How does a binder get a grip on a surface where aromatic rings lie right beside charged side chains? Rings offer nonpolar area to cover, but a charge that loses its water usually needs a polar partner in return. This is the problem posed by a site on peptide methionine sulfoxide reductase MsrA 2 from Rhizobium meliloti, and the binder here is a nanobody. Every structure and outcome below is computed, and none rests on a binding measurement.

The target sequence is: MLRLLFGFLVTCFLLLPARAAEPQYAIFAGGCFWCVESDFDAVPGVLETISGYAGGKSANPTYEDYAKGGHREVVRVKFDPDRVSYAELVGVLFRTTDPTDGDGQFCDRGFAYTTAIHALNERQAMDAKAEKIKAEAELGRPIVTPVEGAAKFWPAEDYHQDFGKRNPIRYWYYRNGCGRNRTVEKLWGDRAYAGVSH

The starting nanobody is: EVQLVESGGGLVQPGGSLRLSCAASGFILFIYWMSWVRQAPGKGLEWIGRINRVGSTYYNPSLQSLVTISRDNSKNTLYLQMNSLRAEDTATYYCARSLGPLLSYLDYWGQGTTVTVSS

The two are predicted to dock like this:
């Protein structure tokens, strides 16, 4: 008489959670990085902003010498692609700046304060160019913001980071005195600051 | 109307000291990069130094040991302290507003104040 031992193998299905998309990065120049940082911090789906320098040839730029090195002021934006797209962030850049100004932004003049998109890959370059065409059509004027290739990002000094939060009175005087909001509102009308919360 | 008014110049002996003042009106001084510049008789402009928006100062290396730039934001006034003055420091001294970190964007200048260093 053969004794059949029925061993029940309990198969544990390991239910792996659905993976959230990995955070992505974008690098934008929109004039003074205090203002660019503050605006992108108020975009839902932005996880982190770091003010810095990019696009020049010099290494280890500082607030004293970045402009001599050919750098712009930039902000590196870390974002959750499930909450905000790169194309939407490009749209925010255009609608928070004067992208028709090739010599600076607002009261800040020179190459270091010009708008630019530092696309980190071909998909970003394609999306940025498409958004530029849409923004030109909406505005009815040429947008001079270049879509440039990847550039090394150099973080700015700690005292620049979160400047608007850390120095709200000085930041308000700067932003208001430089006329950023009023100029953007005159240029973009009802679309000014679209995608920026509050 | 934007104005910059320098004062505190005059005759001083070699080895002496002066503090120059620059009263700003029509704008908030700390919004901008501010510079001191001088012109000796028959010479070109020489940059002395600047103070940036966060209050950090940077100097011409040849003058760094002789000068100190400061500001008083409550008085909207920029200062230049000069020490150990020499005959070659005889010049007209200007304060200037910059719209950017490069000297090519100095948009407003004061009338200047004259410093004469003579024994």
């Amino acid at each position: 008489m053969l004794r059949l031992l029925f061993g029940f193998l309990v198969t544990c299905f390991l239910l792996l959670p659905a993976r959230a998309a990995e955070p992505q990065y974008a690098i934008f120049a929109g004039g003074c990085f205090w203002c660019v940082e503050s605006d992108f911090d108020a975009v839902p789906g932005v996880l982190e902003t770091i003010s810095g320098y990019a696009g020049g040839k010099s290494a280890n730029p500082t607030y004293e010498d970045y402009a001599k090195g050919g750098h712009r002021e930039v902000v590196r934006v870390k974002f959750d692609p499930d909450r905000v797209s790169y194309a939407e962030l490009v749209g925010v850049l255009f609608r928070t700046t004067d992208p028709t100004d090739g010599d600076g932004q607002f009261c800040d003049r020179g190459f270091a304060y010009t708008t630019a998109i530092h696309a980190l890959n071909e998909r970003q370059a394609m999306d940025a160019k498409a958004e530029k065409i849409k923004a030109e059509a909406e505005l009815g004027r040429p947008i001079v913001t270049p879509v440039e290739g990847a550039a090394k990002f150099w973080p700015a000094e700690d005292y620049h980071q979160d400047f608007g939060k850390r120095n709200p009175i000085r930041y308000w005087y700067y932003r208001n005195g430089c006329g950023r909001n009023r100029t953007v509102e005159k240029l973009w009308g009802d679309r000014a600051y679209a995608g920026v919360s509050h | 109307e934007v104005q910059l008014v320098e004062s505190g110049g005059g005759l001083v002996q070699p080895g002496g000291s002066l503090r120059l003042s620059c009263a700003a009106s029509g704008f908030i001084l700390f919004i901008y990069w501010m510079s001191w510049v001088r012109q000796a008789p028959g010479k070109g402009l020489e940059w002395i130094g600047r103070i940036n928006r966060v209050g950090s100062t940077y100097y011409n290396p040849s003058l760094q040991s002789l000068v100190t730039i400061s500001r008083d934001n409550s008085k909207n006034t920029l200062y230049l302290q000069m020490n150990s003055l020499r005959a070659e420091d005889t010049a007209t001294y200007y304060c200037a507003r910059s719209l950017g970190p490069l000297l090519s964007y100095l948009d407003y200048w004061g009338q200047g104040t004259t410093v004469t260093v003579s024994s």

Residues are numbered sequentially along each chain, without an antibody numbering scheme. Each mutant is compared with the parent sequence, meaning the best design so far.

The first mutation, Val54 to Ile in the nanobody's CDR2, leaves predicted affinity about the same. Valine rests against the target's Trp34 and Tyr159, and isoleucine, one carbon larger, also reaches Tyr63 and His160. Touching more residues does not automatically improve a design, and the parent sequence keeps valine.

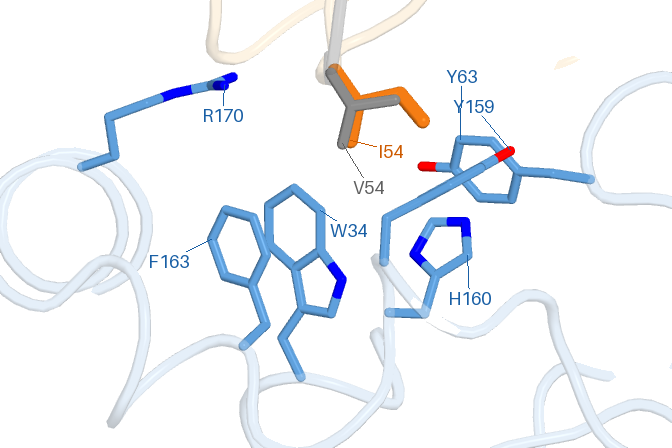
Val54 to Ile near target Trp34, Tyr63, Tyr159 and His160, with the old side chain gray, the new one orange and target residues blue. Dashes in these pictures mark polar contacts in a single prediction; the text counts only contacts that most of the models share.

Combining Tyr32 to Asn in CDR1 with Pro101 to Leu in CDR3 decreases predicted affinity sharply. In the parent, Tyr32 only grazes the target's Cys107, while Pro101 sits against target Ala67 and Tyr113. The mutant cannot be placed reliably on the target, so its contacts are unknown, and either mutation could be responsible.

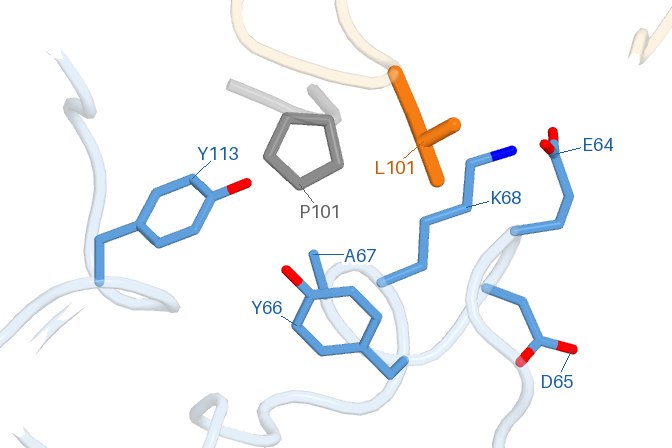
Pro101 to Leu, overlaid on the parent's pose, near target Tyr66, Ala67 and Tyr113.

With Tyr105 to Trp in CDR3, the nanobody is predicted to bind worse. The tyrosine lies against the target's Arg109 and Gly110, and no dependable pose emerges for tryptophan. Both are aromatic, but the larger double ring may be harder to accommodate here.

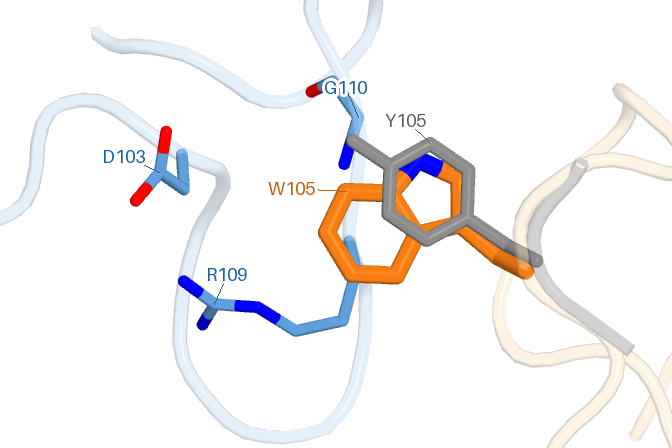
Tyr105 to Trp beside target Asp103, Arg109 and Gly110.

A mutant carrying Pro101 to Ala and Leu106 to Met, both in CDR3, is predicted to bind worse. Leu106 has no consistent contact with the target, whereas Pro101 meets target Ala67 and Tyr113. Losing the proline ring, which also stiffens the backbone, is a plausible cause, but the mutant's placement is uncertain and an indirect effect of methionine remains possible.

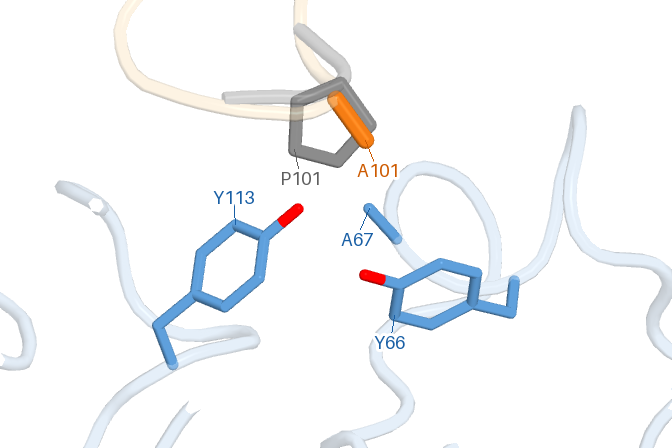
Pro101 to Ala beside target Tyr66, Ala67 and Tyr113.

Arg50 to Gly in CDR2, together with Tyr105 to Pro, greatly decreases predicted affinity. Arg50 holds the target's Glu64 through a salt bridge and a hydrogen bond to its backbone, and glycine has no side chain to do this. Proline removes the aromatic ring that meets target Arg109 and Gly110 and may bend CDR3. The mutant has no trustworthy pose, and the two effects cannot be separated.

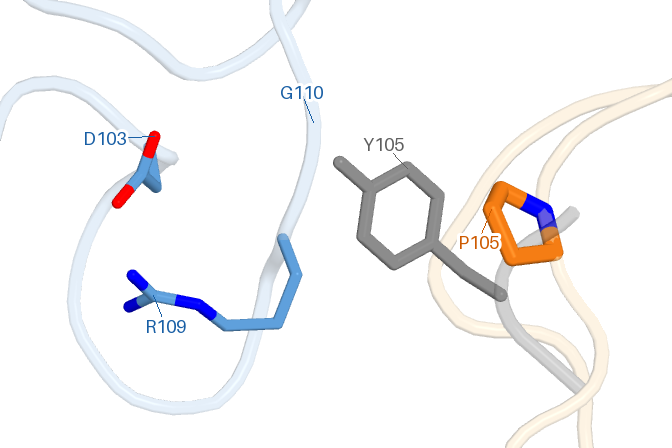
Tyr105 to Pro beside target Asp103, Arg109 and Gly110.

The Val54 to Trp mutant is predicted to bind far worse. Valine fits against the target's Trp34 and Tyr159, but with tryptophan the nanobody finds no clear placement. Since isoleucine is tolerated, a reasonable inference is that this aromatic recess has room for an extra carbon but not for an indole ring.

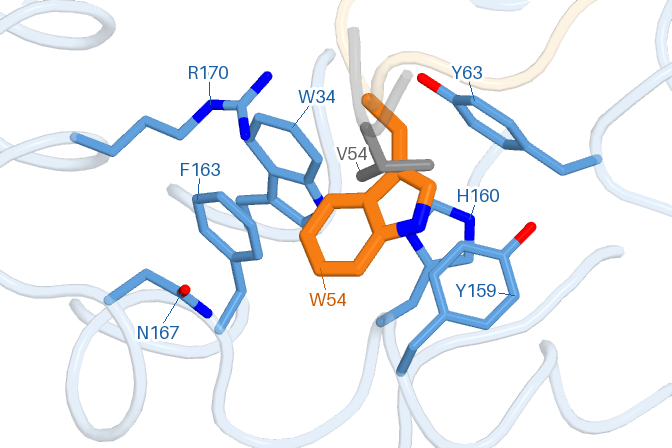
Val54 to Trp among target Trp34, Tyr63, Tyr159, His160 and Phe163.

Changing Arg53 to Glu in CDR2 causes a large decrease in predicted affinity. The arginine lies against the target's Trp34 and Tyr174, forms a salt bridge with Asp108, and hydrogen bonds to Tyr113 and Tyr174, while its backbone bonds to target Arg170. It thus answers both the rings and the charge of this site. The mutant's pose is unresolved, but glutamate would bring a shorter, negative side chain toward an aspartate.

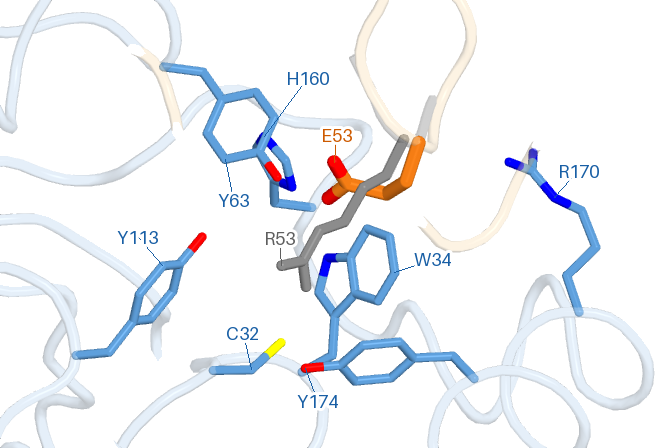
Arg53 to Glu, overlaid on the parent's pose, near target Trp34, Tyr113 and Tyr174.

Pairing Arg53 to Ser with Leu99 to Gln in CDR3 gives a mutant predicted to bind much worse. Serine is too short to replace arginine's reach to the target's Asp108 and the surrounding rings. Leu99 touches target Arg109 and shares a backbone hydrogen bond with it. No reliable structure shows what glutamine does, so losing arginine is a likely but unproven cause.

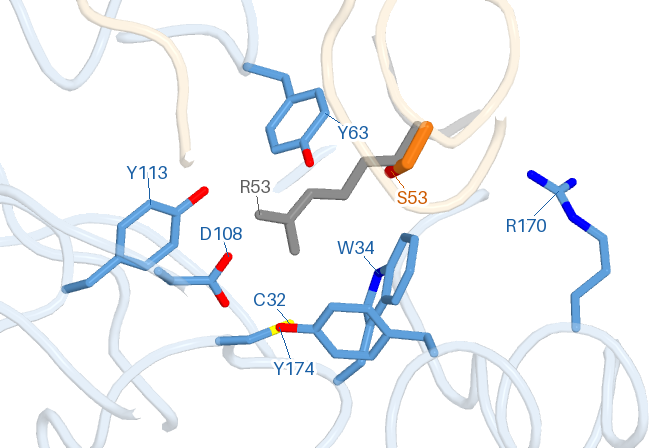
Arg53 to Ser, overlaid on the parent's pose, near target Trp34, Asp108 and Tyr174.

Tyr58 to Thr in CDR2 increases predicted affinity. The tyrosine simply leans on the target's Glu64, whereas threonine makes a hydrogen bond to it. A well-placed hydroxyl probably suits this acidic residue better than contact with a ring does. Thr58 becomes part of the parent sequence.

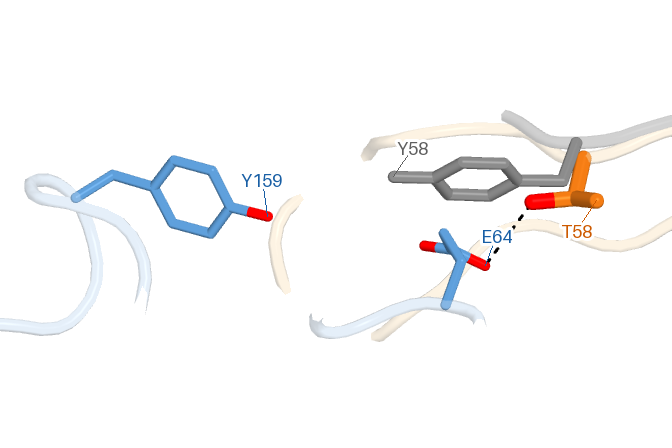
Tyr58 to Thr beside target Glu64 and Tyr159.

With Leu99 to Gly, the nanobody is predicted to bind better. The hydrogen bond to the target's Arg109 survives because it joins the two backbones, although leucine's packing is gone. Elsewhere, binder Tyr105 loses its contact with Arg109, and binder Val54 gains one with target Tyr63. Glycine may let the loops settle more comfortably, though the contacts alone do not establish why it helps. Gly99 is carried forward.

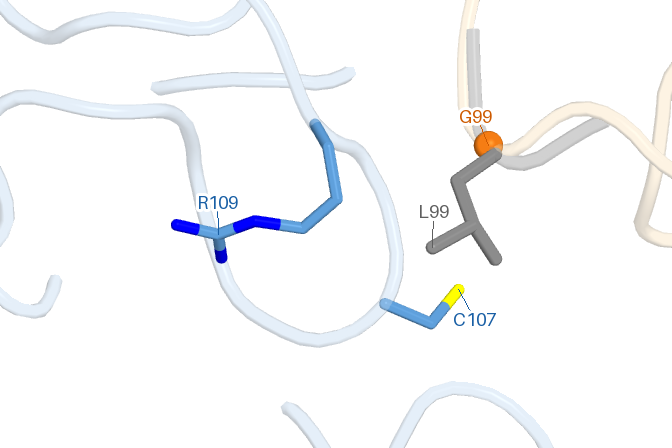
Leu99 to Gly beside target Cys107 and Arg109.

Gly55 to Tyr in CDR2 leaves predicted affinity essentially unchanged. Glycine hardly reaches the target's Arg170, while tyrosine rests against it, and the nanobody's framework Arg71 no longer lies close to that like charge. Both changes look helpful, so the contacts do not explain the lack of gain. The parent sequence keeps Gly55.

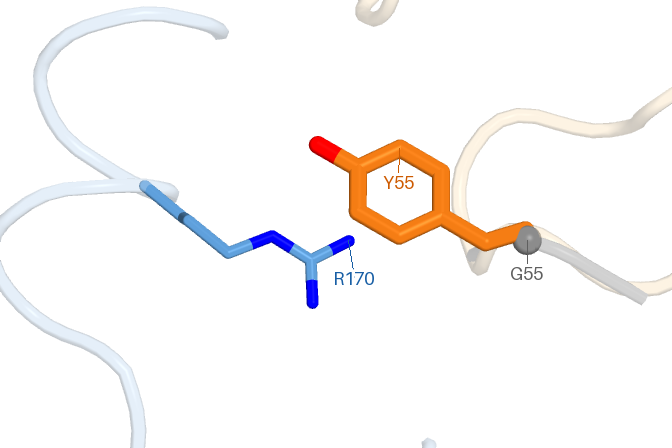
Gly55 to Tyr beside target Arg170.

When Val54 is changed to Ala, predicted affinity decreases. Alanine still touches the target's Trp34 and Tyr159, and its backbone gains hydrogen bonds to Tyr159 and Arg170, but contact with Tyr63 is lost. Taken with isoleucine and tryptophan, this suggests a preferred size: alanine underfills a recess that tryptophan would overfill.

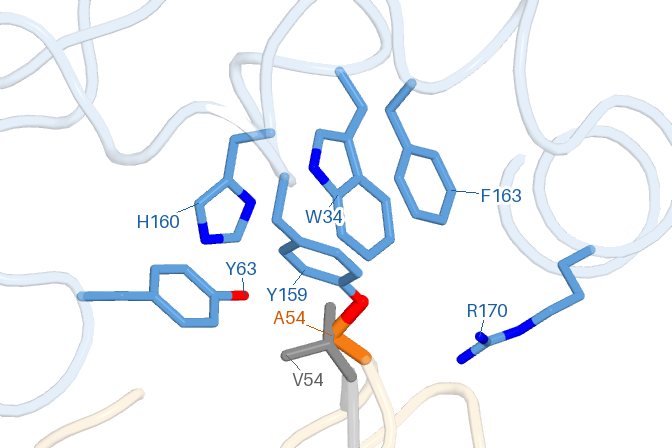
Val54 to Ala among target Trp34, Tyr63, Tyr159 and Arg170.

The Arg53 to Asn mutant is predicted to bind far worse. Asparagine can make hydrogen bonds, but lacks the length and positive charge with which arginine spans the target's Trp34 and Tyr174 and pairs with Asp108. No convincing pose is found. Because this lone substitution is uncharged, repulsion is unlikely to be the whole explanation for this position's sensitivity.

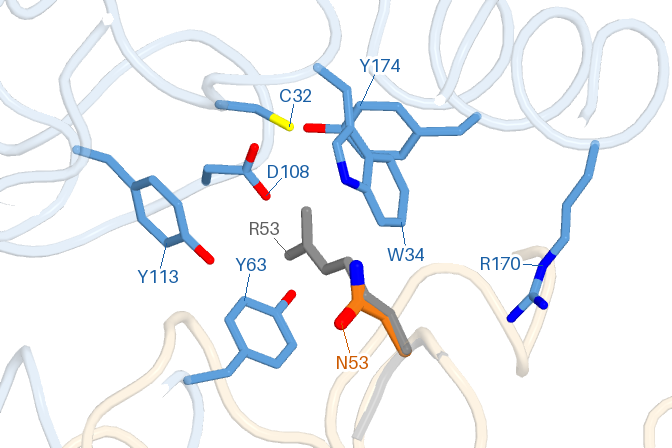
Arg53 to Asn, overlaid on the parent's pose, near target Trp34, Asp108, Tyr113 and Tyr174.

Phe30 to Ile in CDR1 decreases predicted affinity steeply. Phenylalanine lies against the target's Arg170, while isoleucine makes no lasting contact with the target. Being hydrophobic is apparently not enough here. A flat ring can reach farther and lie along an arginine in a way that a branched aliphatic group may not.

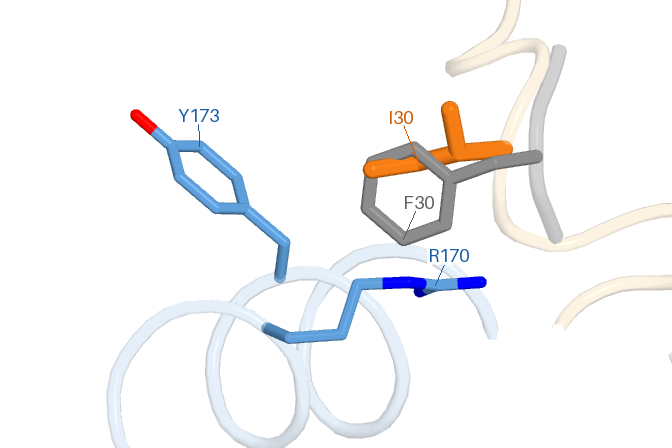
Phe30 to Ile beside target Arg170 and Tyr173.

Combining Val54 to Ile with Tyr105 to Asp increases predicted affinity. Isoleucine keeps valine's contacts with the target's Trp34, Tyr63 and Tyr159 and adds His160. Aspartate gives up tyrosine's contact with target Gly110 and only brushes Arg109, while binder Pro101 gains a contact with target Ala112.

Fuller packing and a loose attraction between opposite charges could both contribute, although aspartate forms no salt bridge. Isoleucine alone makes no clear difference in the starting design, and aspartate is untested alone, so the gain belongs to the pair. Both mutations enter the parent sequence.

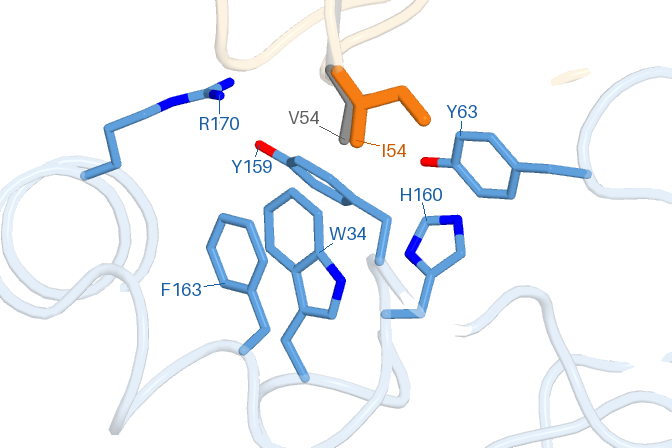
Val54 to Ile among target Trp34, Tyr63, Tyr159 and His160.

With Arg53 to Asp, the nanobody is predicted to bind much worse. Arginine's salt bridge to the target's Asp108 and its hydrogen bonds to Tyr113 and Tyr174 are still present in this parent, and the mutant cannot be positioned with confidence. As with glutamate, a short acid seems poorly matched to a pocket that already holds one.

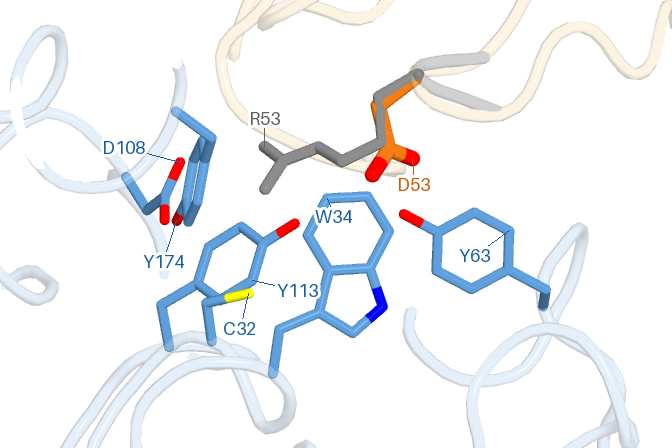
Arg53 to Asp, overlaid on the parent's pose, near target Trp34, Asp108, Tyr113 and Tyr174.

Pro101 to Asp brings a large decrease in predicted affinity. Proline now nestles among the target's Tyr66, Ala67, Ala112 and Tyr113, whereas aspartate only skims Tyr66 and Ala67. This largely nonpolar patch probably offers little to a charged group, and the loop also loses proline's rigidity. The single mutation supports what the double mutants at this position could only suggest.

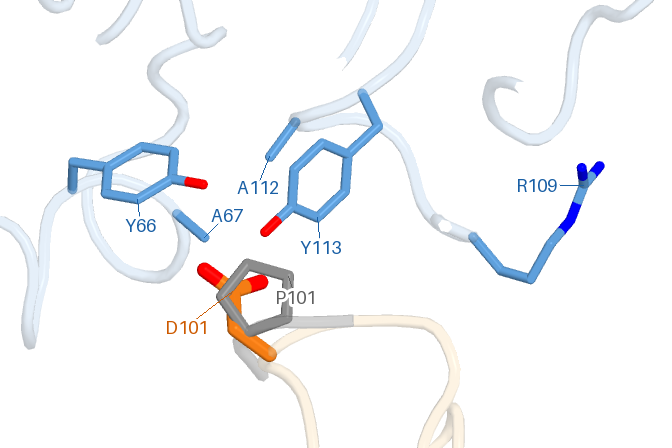
Pro101 to Asp among target Tyr66, Ala67, Ala112 and Tyr113.

A mutant with Phe30 to Glu and Ile31 to Tyr, both in CDR1, is predicted to bind far worse. In this parent, Phe30 meets the target's Arg170 and Tyr173, and Ile31 meets target Tyr174 and Gly177. Glutamate stays against Arg170 and forms a salt bridge with it, but loses Tyr173. The new tyrosine touches Tyr173 and Tyr174 and hydrogen bonds to the backbone of Tyr173, but leaves Gly177, and binder Tyr32 loses target Cys107. The new polar bonds apparently fail to make up for the original fit, though neither mutation can be blamed alone.

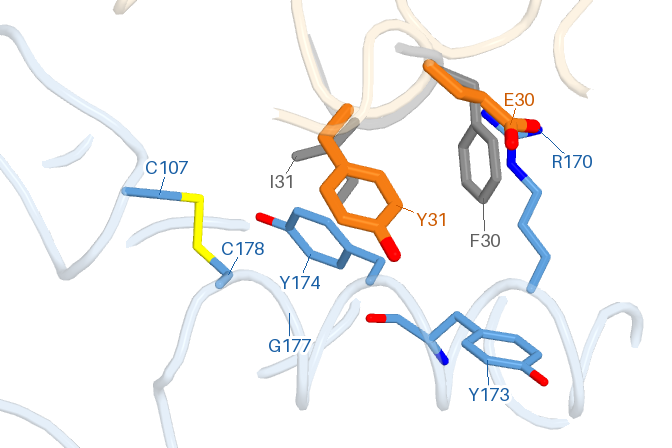
Phe30 to Glu and Ile31 to Tyr near target Arg170, Tyr173, Tyr174 and Gly177.

The best design overall carries Val54 to Ile, Tyr58 to Thr, Leu99 to Gly and Tyr105 to Asp. It is predicted to bind far better than the starting nanobody, and its interface is modelled with moderate confidence.

Its sequence is: EVQLVESGGGLVQPGGSLRLSCAASGFILFIYWMSWVRQAPGKGLEWIGRINRIGSTTYNPSLQSLVTISRDNSKNTLYLQMNSLRAEDTATYYCARSGGPLLSDLDYWGQGTTVTVSS

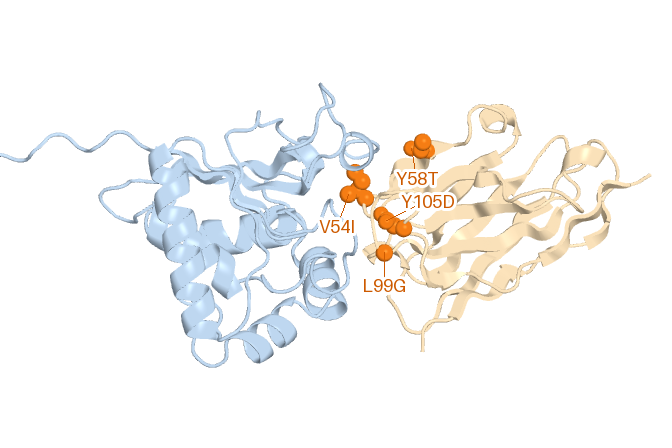
The whole final complex, with the target pale blue, the nanobody pale orange and side chains that differ from the start shown as orange spheres.

Against this target, the predictions favor a binder anchored by Arg53, whose long, positive side chain passes the target's rings to reach Asp108. Beside it, position 54 does best with a medium, branched hydrophobic residue, valine or isoleucine. Target Glu64 is well served by polar partners, the binder's Arg50 and Thr58. In CDR1, the favored arrangement keeps aromatic Phe30 against target Arg170, with Ile31 alongside. In CDR3, it keeps Pro101 on the patch around target Ala67 and Tyr113, uses glycine at 99, where the backbone supplies the bond, and accepts aspartate at 105 in company with Ile54.

The predictions argue against shortening Arg53 or reversing its charge, placing tryptophan at 54 or 105, shrinking 54 to alanine, putting an acid at 101 and removing the ring at 30. They favor side chains that match the local shape and chemistry, and an added hydrogen bond or salt bridge is no assurance of a gain when existing packing is lost.